The target is the small ribosomal subunit protein bS20 from Eubacteriales.

Target sequence: MANIKSAKKRIKVIDKKTAQNRRIKENLKKILKDYNQTLASGDLEAAAEKRTLAEKALKKAASRHTISKQSANRKVSQITRKLNAAKAAE

Starting antibody Fv, numbered sequentially along its heavy (H:) and light (L:) chains: VH: EVQLVESGGGLVQPGGSLRLSCVASGLTFSGGYVSWVRQAPGKGLEWVSAIRLYRGSTYYSDSVKGRFTISRDSSMNTLYLQMDSLRVEDTAVYFCARAIISFLGDTVKPSFNLLYWGQGTLVTVSS VL: QSVVTQPPSVSAAPGQKVTISCSGGSFGSVYNSASWYQQLPGTAPKLLIYDNNKRASGIPDRFSGSKSGTSATLDITGLQTGDEADYYCGTNGSSPDTGVFGGGTKLTVL

Predicted complex (target, then binder):
């Protein structure tokens, strides 16, 4: 009796967290796609602004445990290296 | 937003000269890869010339080497195509086009992916 | 001196799929990527596909590209009458700093 009610409550919490994590991951995907498209266009000033937005979103997702801190740091390093490579090639 | 606008086309006799201009807004010509591409009436696209803006290196198709010169003005808003010793077969619409920056891993690779195009300017070489 | 070959024309009915191919030895290098351009009558070319298979911004997903061996392909599904245009492939020429286009393919939508 008590185990069934407790299990239903735990299932609802898991479902809410799963849905929230899915939204955060989709938002990260959009931000990173927008950054990469802006970088590819050669608009390096706008790309630098979008790199900063992507860094903030990655760090926020890591603080919420949607992605690992190590994964977020790797991704921030990657997008920063690409911007610097584009600036150097210009 | 990025715009490229070509100008300087017109009617010229064989052996004559023209200078085409490409004016950029939204981006400068301080870096990147920019091409001139032409299209003869009823024909396909033909790559003509390019510049790697950071290094200032210039490149030409065999059909125009020694006759055409691509350059950039000091303000870095305008590219030129100086066309000398013009021939009837140079008759075409001339487009200015700027490439996407492409990557292999975390390094920039040279690639021929022209994202931004102007409207073109018509050059007619006829007696 | 790179040569890139395309079929001169293709046709299909609305709603169908077409595939346009480009062939050339330049596609054998990992550093030489394919690009695809649409040119509607009386307009400048428009980039559809870059880096072999990436869609340019605003290009619907019924346009797709690939590169394999010494060839590249553009696939167009769900053909519409507005897709009737000339299509060009492009890649690096004899060096990474030069370019070359295929001869173009006229797509007719019947």
């Amino acid at each position: 009796m008590a185990n069934i009610k407790s299990a239903k409550k735990r299932i609802k919490v898991i479902d809410k967290k799963t849905a929230q994590n899915r939204r955060i991951k989709e938002n990260l995907k959009k931000i990173l796609k927008d950054y990469n498209q802006t970088l590819a266009s050669g608009d390096l000033e706008a790309a630098a602004e979008k790199r900063t937005l992507a860094e903030k979103a990655l760090k926020k997702a890591a603080s919420r445990h949607t992605i690992s801190k190590q994964s977020a740091n790797r991704k921030v390093s990657q997008i920063t290296r690409k911007l610097n490579a584009a600036k150097a090639a210009e | 937003e990025v715009q490229l606008v070509e100008s300087g086309g017109g009617l010229v006799q064989p052996g004559g000269s023209l200078r085409l201009s490409c004016v950029a807004s939204g981006l400068t010509f301080s870096g990147g890869y920019v091409s001139w591409v032409r299209q003869a009436p009823g024909k396909g696209l033909e790559w003509v010339s390019a510049i790697r803006l950071y290094r200032g290196s210039t490149y030409y198709s065999d059909s125009v080497k020694g006759r055409f010169t691509i350059s950039r003005d000091s303000s870095m808003n305008t590219l030129y195509l100086q066309m000398d010793s013009l021939r009837v077969e140079d008759t075409a619409v001339y487009f200015c086009a700027r490439a996407i920056i492409s990557f292999l891993g975390d390094t920039v690779k040279p690639s021929f992916n022209l994202l931004y195009w102007g409207q073109g300017t018509l050059v007619t070489v006829s007696s | 001196q790179s040569v890139v070959t395309q079929p001169p024309s293709v046709s299909a009915a609305p709603g169908q799929k077409v595939t346009i191919s480009c062939s050339g030895g330049s596609f054998g290098s990992v550093y030489n990527s394919a690009s695809w351009y649409q040119q509607l009558p009386g307009t400048a070319p428009k980039l559809l596909i870059y880096d072999n298979n990436k869609r340019a911004s605003g290009i619907p997903d019924r346009f797709s590209g690939s590169k394999s061996g010494t060839s590249a392909t553009l696939d167009i599904t769900g053909l519409q009458t507005g897709d009737e245009a000339d299509y060009y492939c492009g890649t690096n020429g004899s060096s990474p700093d030069t370019g070359v286009f295929g001869g173009g393919t006229k797509l007719t939508v019947l």

Every structure described here, and every gain, loss or neutral effect, is a computational estimate rather than a measurement.

The mutant H:V108M underperforms the starting design in silico. H:Val108, in CDR-H3, rests against Ala85 and Ala89 of the target (whose residues carry no prefix), one helical turn apart. With methionine, the complex cannot be modelled reliably. Two alanines offer a shallow nonpolar surface, which plausibly suits a compact valine better than a long, flexible side chain. The starting design remains the current lead.

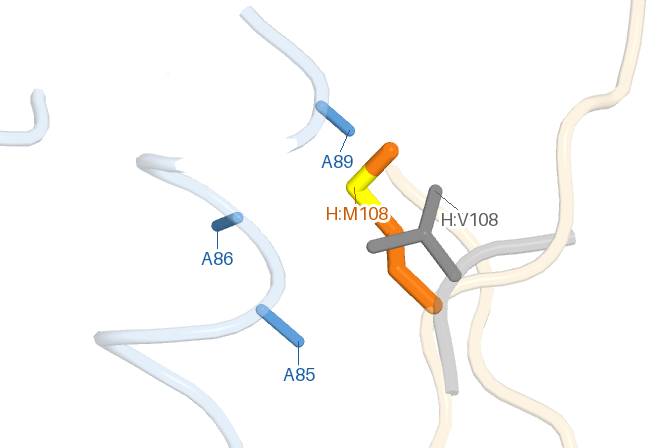
H:V108M beside Ala85, Ala86 and Ala89, with the old side chain in gray, the new one in orange and target residues in blue. In every panel, a dashed line is a polar contact in that particular model; the description keeps to bonds found in a majority of the models.

H:F103N is strongly disfavored by the calculation. H:Phe103, also in CDR-H3, lies against Leu39 and Lys82, where its ring can cover both the leucine and the hydrocarbon stretch of the lysine. The asparagine mutant has no dependable placement on the target. A small polar amide probably cannot replace that nonpolar surface, and phenylalanine is kept.

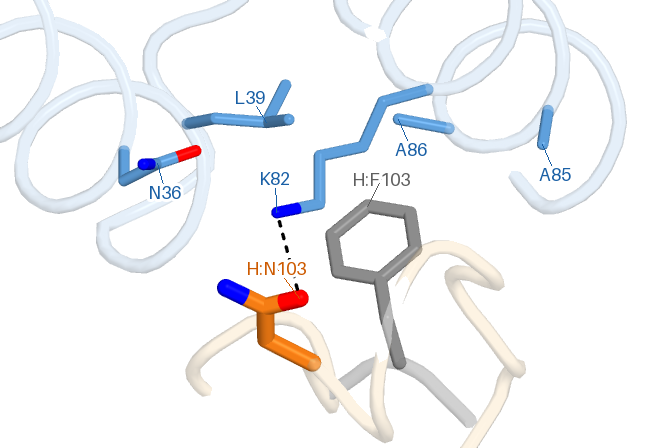
H:F103N with target residues Asn36, Leu39, Lys82, Ala85 and Ala86.

With H:R98E/H:D106R, the modelled interface deteriorates sharply. In the current lead, H:Arg98 only grazes Ser41 and Glu90, whereas H:Asp106 lies against Arg81 and forms a salt bridge with it. Reversing both CDR-H3 charges leaves the binding geometry uncertain. An arginine facing Arg81 would turn attraction into repulsion, and a glutamate near Glu90 might do the same, but their effects cannot be separated. Neither substitution is retained.

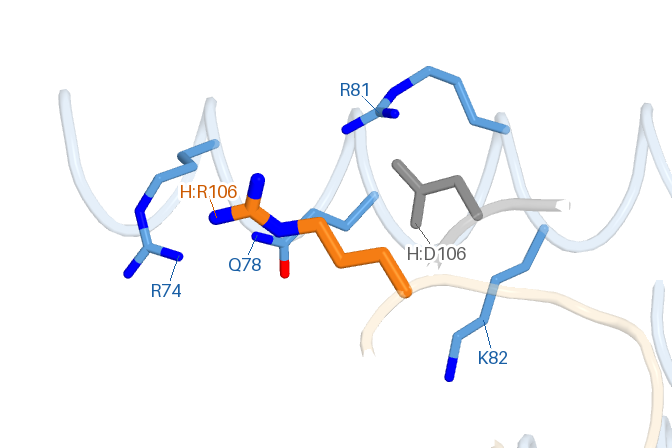
The H:D106R substitution with target residues Arg74, Gln78, Arg81 and Lys82.

H:I101Y is predicted to be harmful. H:Ile101 in CDR-H3 makes a backbone-to-backbone hydrogen bond with Ala40 and nestles against Ala40 and Gly42, where a target helix gives way to a loop. No trustworthy arrangement emerges with tyrosine. Its larger ring may prevent the close approach that the two backbones need, so the current lead keeps its isoleucine.

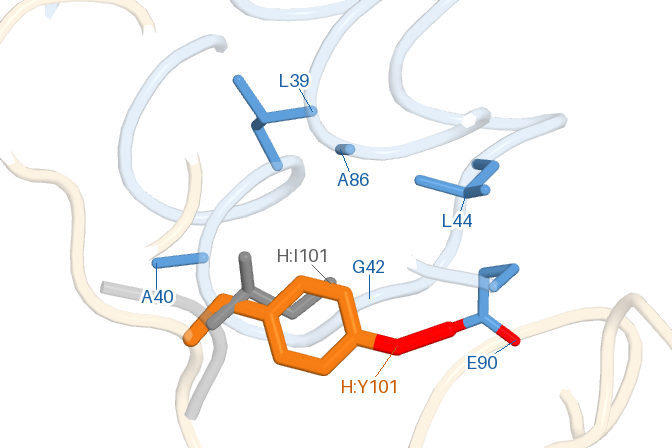
H:I101Y among target residues Leu39, Ala40, Gly42, Leu44, Ala86 and Glu90.

The calculation heavily disfavors H:F103T. The contacts that phenylalanine makes with Leu39 and Lys82 have no reliable counterpart in the mutant, whose position on the target is unresolved. Threonine offers a methyl group, but it is short and partly polar. Like asparagine, it seems unable to span the two target side chains, and it is discarded.

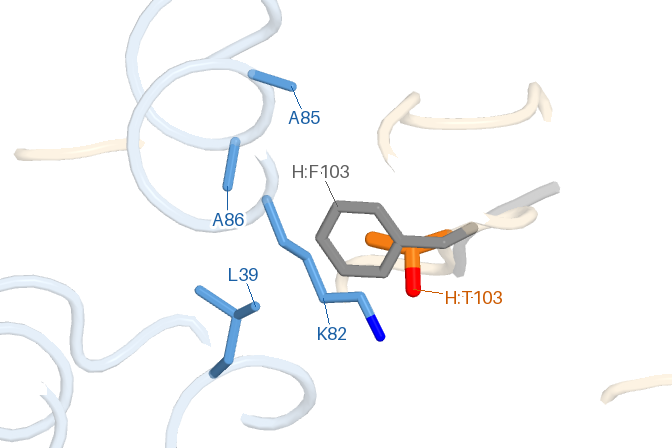
H:F103T near Leu39, Lys82, Ala85 and Ala86 of the target.

H:F103L/H:V108F falls far below the current lead in silico. The pair removes the ring from Leu39 and Lys82 and introduces one where valine meets Ala85 and Ala89, and the complex no longer settles into a credible geometry. Both positions stay hydrophobic, so the loss suggests that size and shape matter, although this mutant cannot show at which position. Both original residues stay.

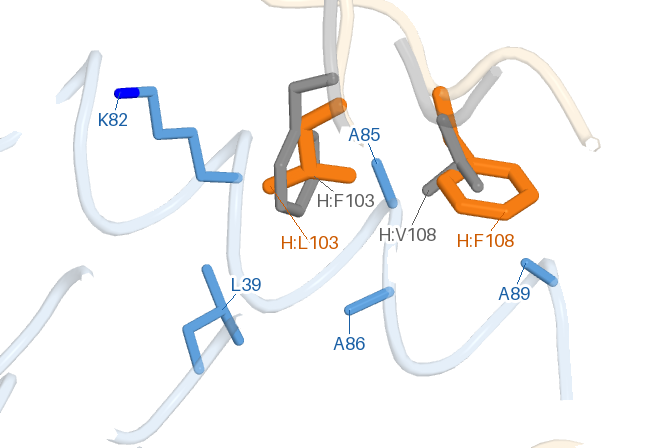
H:F103L/H:V108F with target residues Leu39, Lys82, Ala85, Ala86 and Ala89.

H:V108I/H:L115M is computed to be unfavorable. In the current lead, H:Val108 meets Ala85 and Ala89, while H:Leu115, toward the end of CDR-H3, touches Ser41. The mutant is modelled too uncertainly to assign new contacts. Even one extra carbon may crowd the alanine surface, which would agree with the H:V108M result, but the change at H:115 could also contribute. The pair is set aside.

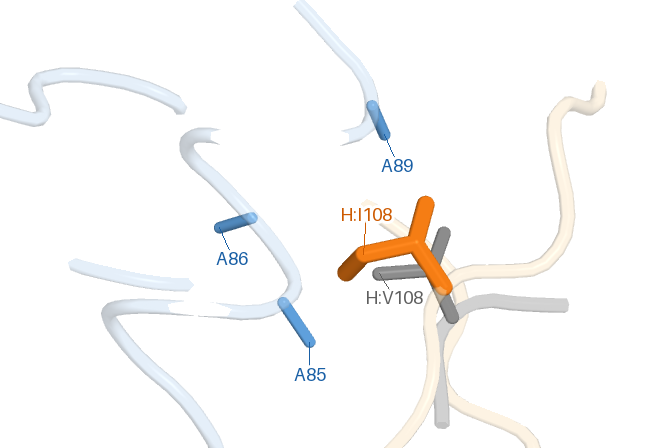
The H:V108I substitution against Ala85, Ala86 and Ala89 of the target.

With H:R55K/L:V30A, the modelled interface improves. H:Arg55 in CDR-H2 has no persistent contact with the target, but the lysine replacing it lies against Glu90, the C-terminal residue. Position L:30, in CDR-L1, makes no lasting contact as either valine or alanine. Elsewhere, H:Arg52 now meets Glu90, the backbone of H:Leu53 hydrogen-bonds to that residue, and H:Arg98 hydrogen-bonds to the backbone of Gly42. Positive side chains are a reasonable match for an acidic chain end, although arginine is positive too, so any advantage of lysine would presumably lie in its shape. Neither substitution can be credited alone, and both are carried forward in what is now the current lead.

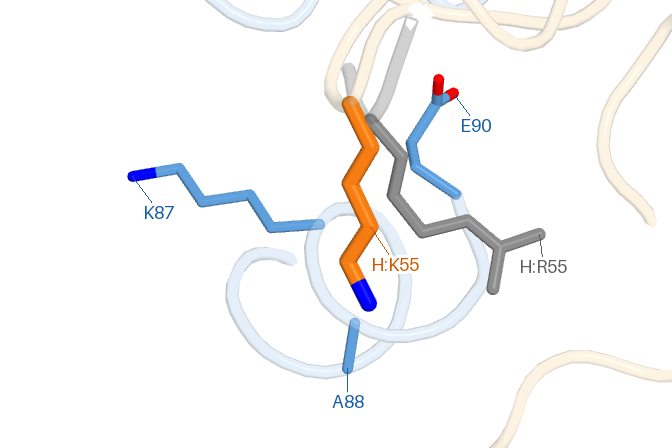
The H:R55K substitution near Lys87, Ala88 and Glu90, with the old binder superimposed on the new pose.

On this background, H:F103L alone is predicted to be very harmful. Phenylalanine again starts from its place against Leu39 and Lys82, and leucine yields no well-defined complex. Because leucine is thoroughly nonpolar, polarity cannot be the common explanation for the losses at this position. Asparagine, threonine and leucine are all smaller than phenylalanine and all lack its flat ring, which suggests that the site needs a broad aromatic face. The current lead is unchanged.

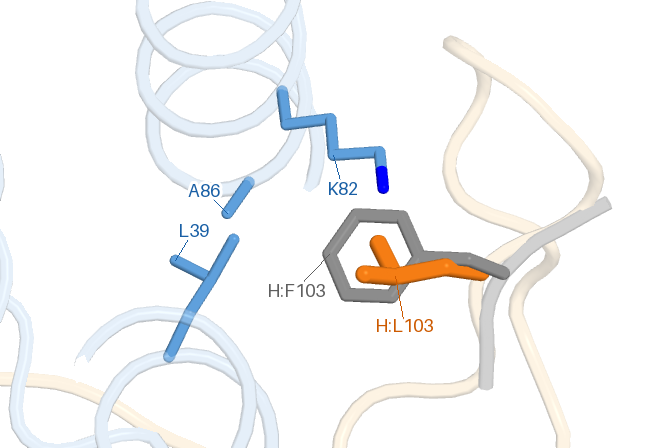
H:F103L beside target residues Leu39, Lys82 and Ala86.

H:G31M/H:I101F underperforms by a wide margin in silico. H:Gly31 in CDR-H1 brushes Gly42, Leu44 and Glu90, while H:Ile101 holds its backbone hydrogen bond to Ala40 and its packing against Ala40 and Gly42. The mutant cannot be positioned with any assurance. Both substitutions add bulk near the same short target loop, and either could obstruct it. The ring at H:101 recalls the earlier tyrosine, but the blame cannot be divided, and both are dropped.

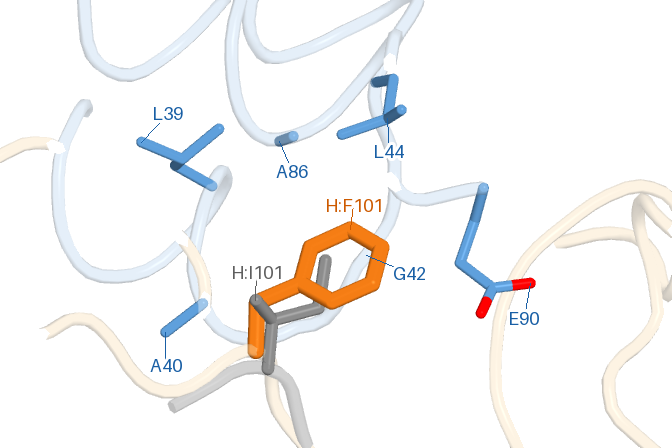
The H:I101F substitution with Leu39, Ala40, Gly42, Leu44, Ala86 and Glu90 of the target.

H:R98S is favored by the calculation. In the current lead, H:Arg98 at the base of CDR-H3 hydrogen-bonds to the backbone of Ser41 and Gly42. Serine gives up these bonds and only skims Ser41, but H:Gly31 gains a backbone-to-backbone hydrogen bond with Gly42. One reading is that removing the long arginine lets the target loop settle against CDR-H1. A side chain can thus make hydrogen bonds and still not be the best occupant of its position. This mutant becomes the current lead.

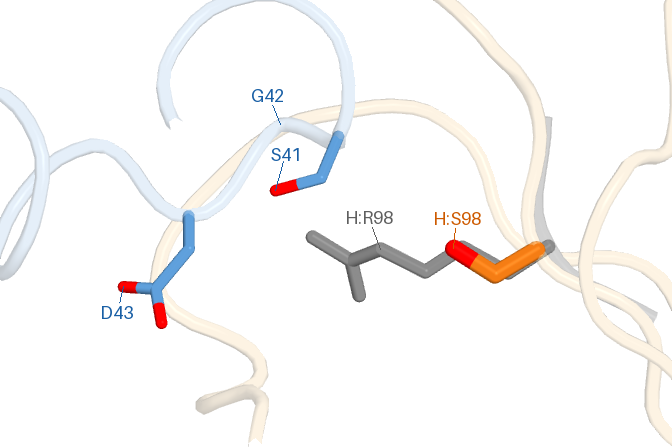
H:R98S next to target residues Ser41, Gly42 and Asp43.

The calculation finds H:I101R/H:V108I strongly unfavorable. Isoleucine at H:101 sits against Ala40 and Gly42, with its backbone bonded to Ala40, and valine at H:108 covers Ala85 and Ala89. With both replaced, no convincing binding mode remains. Arginine would bring a long, charged side chain to a close, uncharged contact, and isoleucine would enlarge a residue that already appears to fit. Either could be responsible, and neither is adopted.

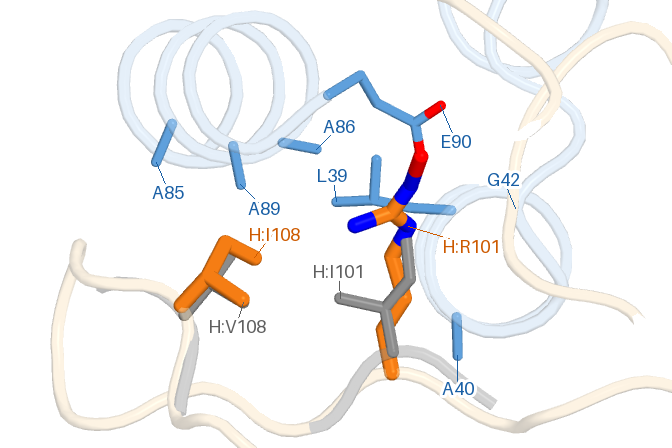
H:I101R/H:V108I with target residues Leu39, Ala40, Gly42, Ala85, Ala86, Ala89 and Glu90.

H:L115M, now on its own, outperforms the current lead in silico and is carried forward. By this stage H:Leu115 no longer touches the target consistently, and neither does methionine, so the contacts do not explain the gain. An indirect effect on the base of CDR-H3 is conceivable. The result also points toward H:V108I as the liability in the earlier H:V108I/H:L115M pair, though the background has changed since then.

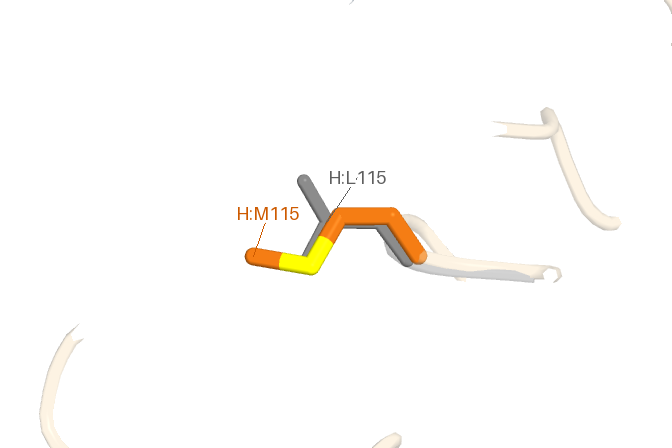
H:L115M, with no target residue close enough to be drawn.

H:Y59F is predicted to be harmless but brings no clear benefit. This CDR-H2 position has no sustained contact with the target, with or without the hydroxyl group. A hydrogen bond appears between H:Lys55 and the backbone of Ala88, yet the overall assessment stays about the same. The hydroxyl seems dispensable, and with no gain from removing it the current lead keeps tyrosine.

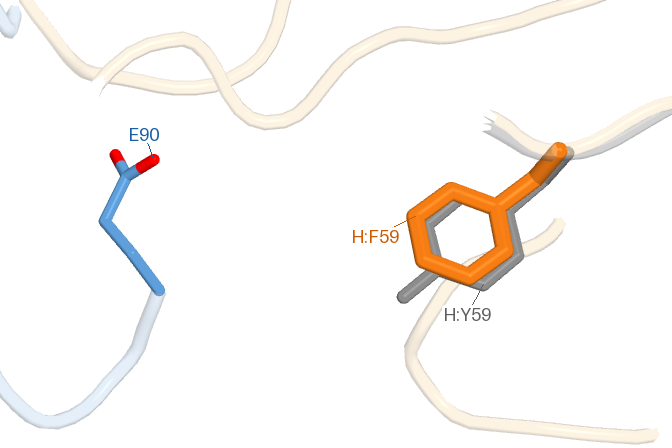
H:Y59F with target residue Glu90.

Under H:L53H/H:K55Y, the modelled interface deteriorates greatly. In the current lead, these CDR-H2 residues both face Glu90, H:Leu53 only marginally and H:Lys55 in direct contact. In the mutant, the backbone of H:His53 hydrogen-bonds to Glu90, H:Tyr55 still lies against it, and H:Gly32 gains a backbone-to-backbone hydrogen bond with Gly42. These contacts do not account for the decline. Losing a positive charge beside the acidic terminus is one possibility, and poor accommodation of histidine within the loop is another. The pair is not kept.

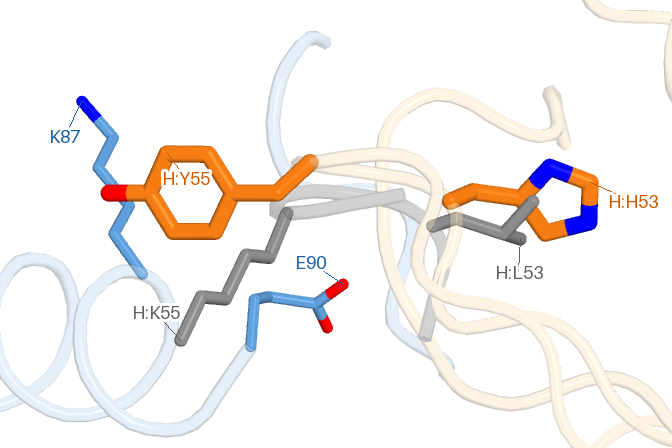
H:L53H/H:K55Y near Lys87 and Glu90 of the target.

H:S30P is computed to be highly unfavorable. H:Ser30 in CDR-H1 hydrogen-bonds to Asp43 and to the backbone of Leu44 and Glu45, and also lies against Glu45, at the start of a target helix. With proline, the placement of the antibody becomes doubtful. Proline has neither a hydroxyl nor a backbone NH, and it restricts the conformation of the loop, so it probably dismantles this polar network. Serine is retained.

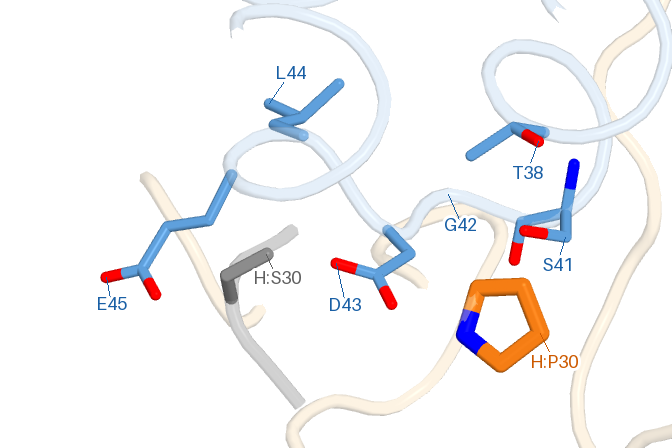
H:S30P superimposed on the earlier design's pose, with target residues Thr38, Ser41, Gly42, Asp43, Leu44 and Glu45.

The calculation is essentially indifferent to H:L104I. Although this CDR-H3 residue directly follows H:Phe103, neither leucine nor isoleucine engages the target in a stable way. Exchanging one nonpolar isomer for the other evidently matters little where there is no target surface to fit. The current lead stands.

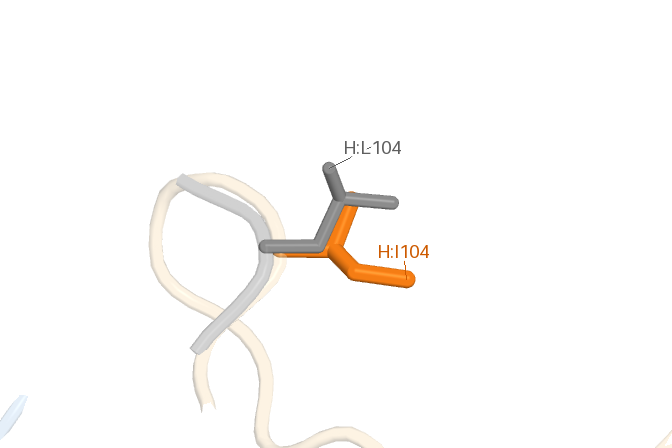
H:L104I, which has no target residue near enough to be shown.

H:Y33Q performs about as well as the current lead in silico. Neither tyrosine nor glutamine at this CDR-H1 position keeps in contact with the target. Elsewhere, the backbone of H:Lys55 gains a hydrogen bond to Glu90, while H:Ile100 loses its packing against Ala40. These shifts may offset each other, and the substitution is not carried forward.

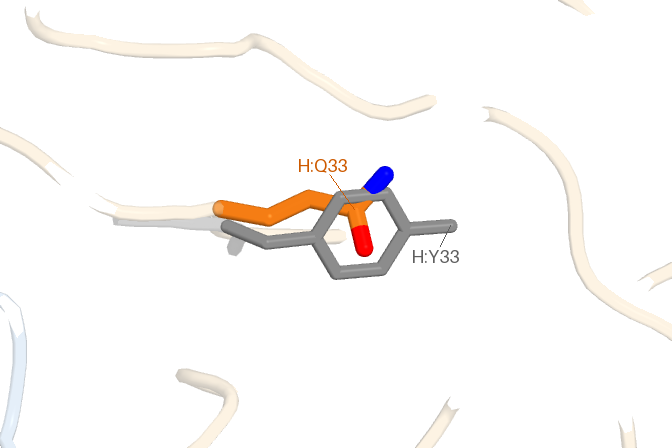
H:Y33Q, with no target residue within range of the close-up.

The best design overall is therefore H:R55K/H:R98S/H:L115M/L:V30A. It far outperforms the starting design in silico, although confidence in its modelled interface is only moderate.

Final design: VH: EVQLVESGGGLVQPGGSLRLSCVASGLTFSGGYVSWVRQAPGKGLEWVSAIRLYKGSTYYSDSVKGRFTISRDSSMNTLYLQMDSLRVEDTAVYFCASAIISFLGDTVKPSFNLMYWGQGTLVTVSS VL: QSVVTQPPSVSAAPGQKVTISCSGGSFGSAYNSASWYQQLPGTAPKLLIYDNNKRASGIPDRFSGSKSGTSATLDITGLQTGDEADYYCGTNGSSPDTGVFGGGTKLTVL

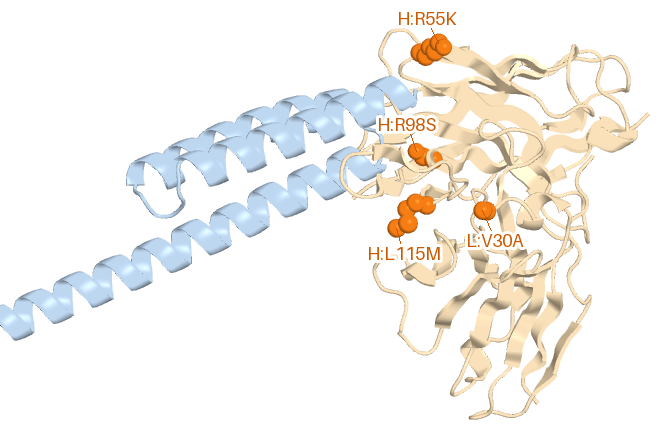
The whole final complex, with the target in pale blue, the binder in pale orange and the side chains that differ from the start as orange spheres.

The predictions favor a binder that covers the helical surface around Leu39, Ala40 and Arg81 to Ala89 with closely fitted CDR-H3 side chains. The clearest preference is for phenylalanine at H:103, against Leu39 and Lys82. Isoleucine at H:101 suits the close backbone pairing with Ala40, a compact valine at H:108 suits Ala85 and Ala89, and aspartate at H:106 complements Arg81. H:Ile100 against Ala40 and H:Tyr116 against Ser41 complete this surface, though neither was varied.

Around the target's Gly42 to Glu45 segment, the predictions favor small residues that allow hydrogen bonding at close range: serine at H:30, glycine at H:31 and serine rather than arginine at H:98, supported by the backbone bond from H:Thr28 to Asp43. At the C-terminal end, the preferred design places H:Arg52 and H:Lys55 against Glu90 and H:Tyr54 against Leu44 and Lys87, although the value of those positive charges is not isolated. Methionine is favored at H:115 without a contact to explain it, while the substitutions tried at H:33, H:59 and H:104 make little difference.

The calculations argue against smaller, nonaromatic residues at H:103, bulkier ones at H:101 or H:108, and proline at H:30. On the weaker evidence of paired substitutions, they also discourage a positive charge opposite Arg81, added bulk at H:31, and replacing H:Leu53 and H:Lys55 together with aromatic residues.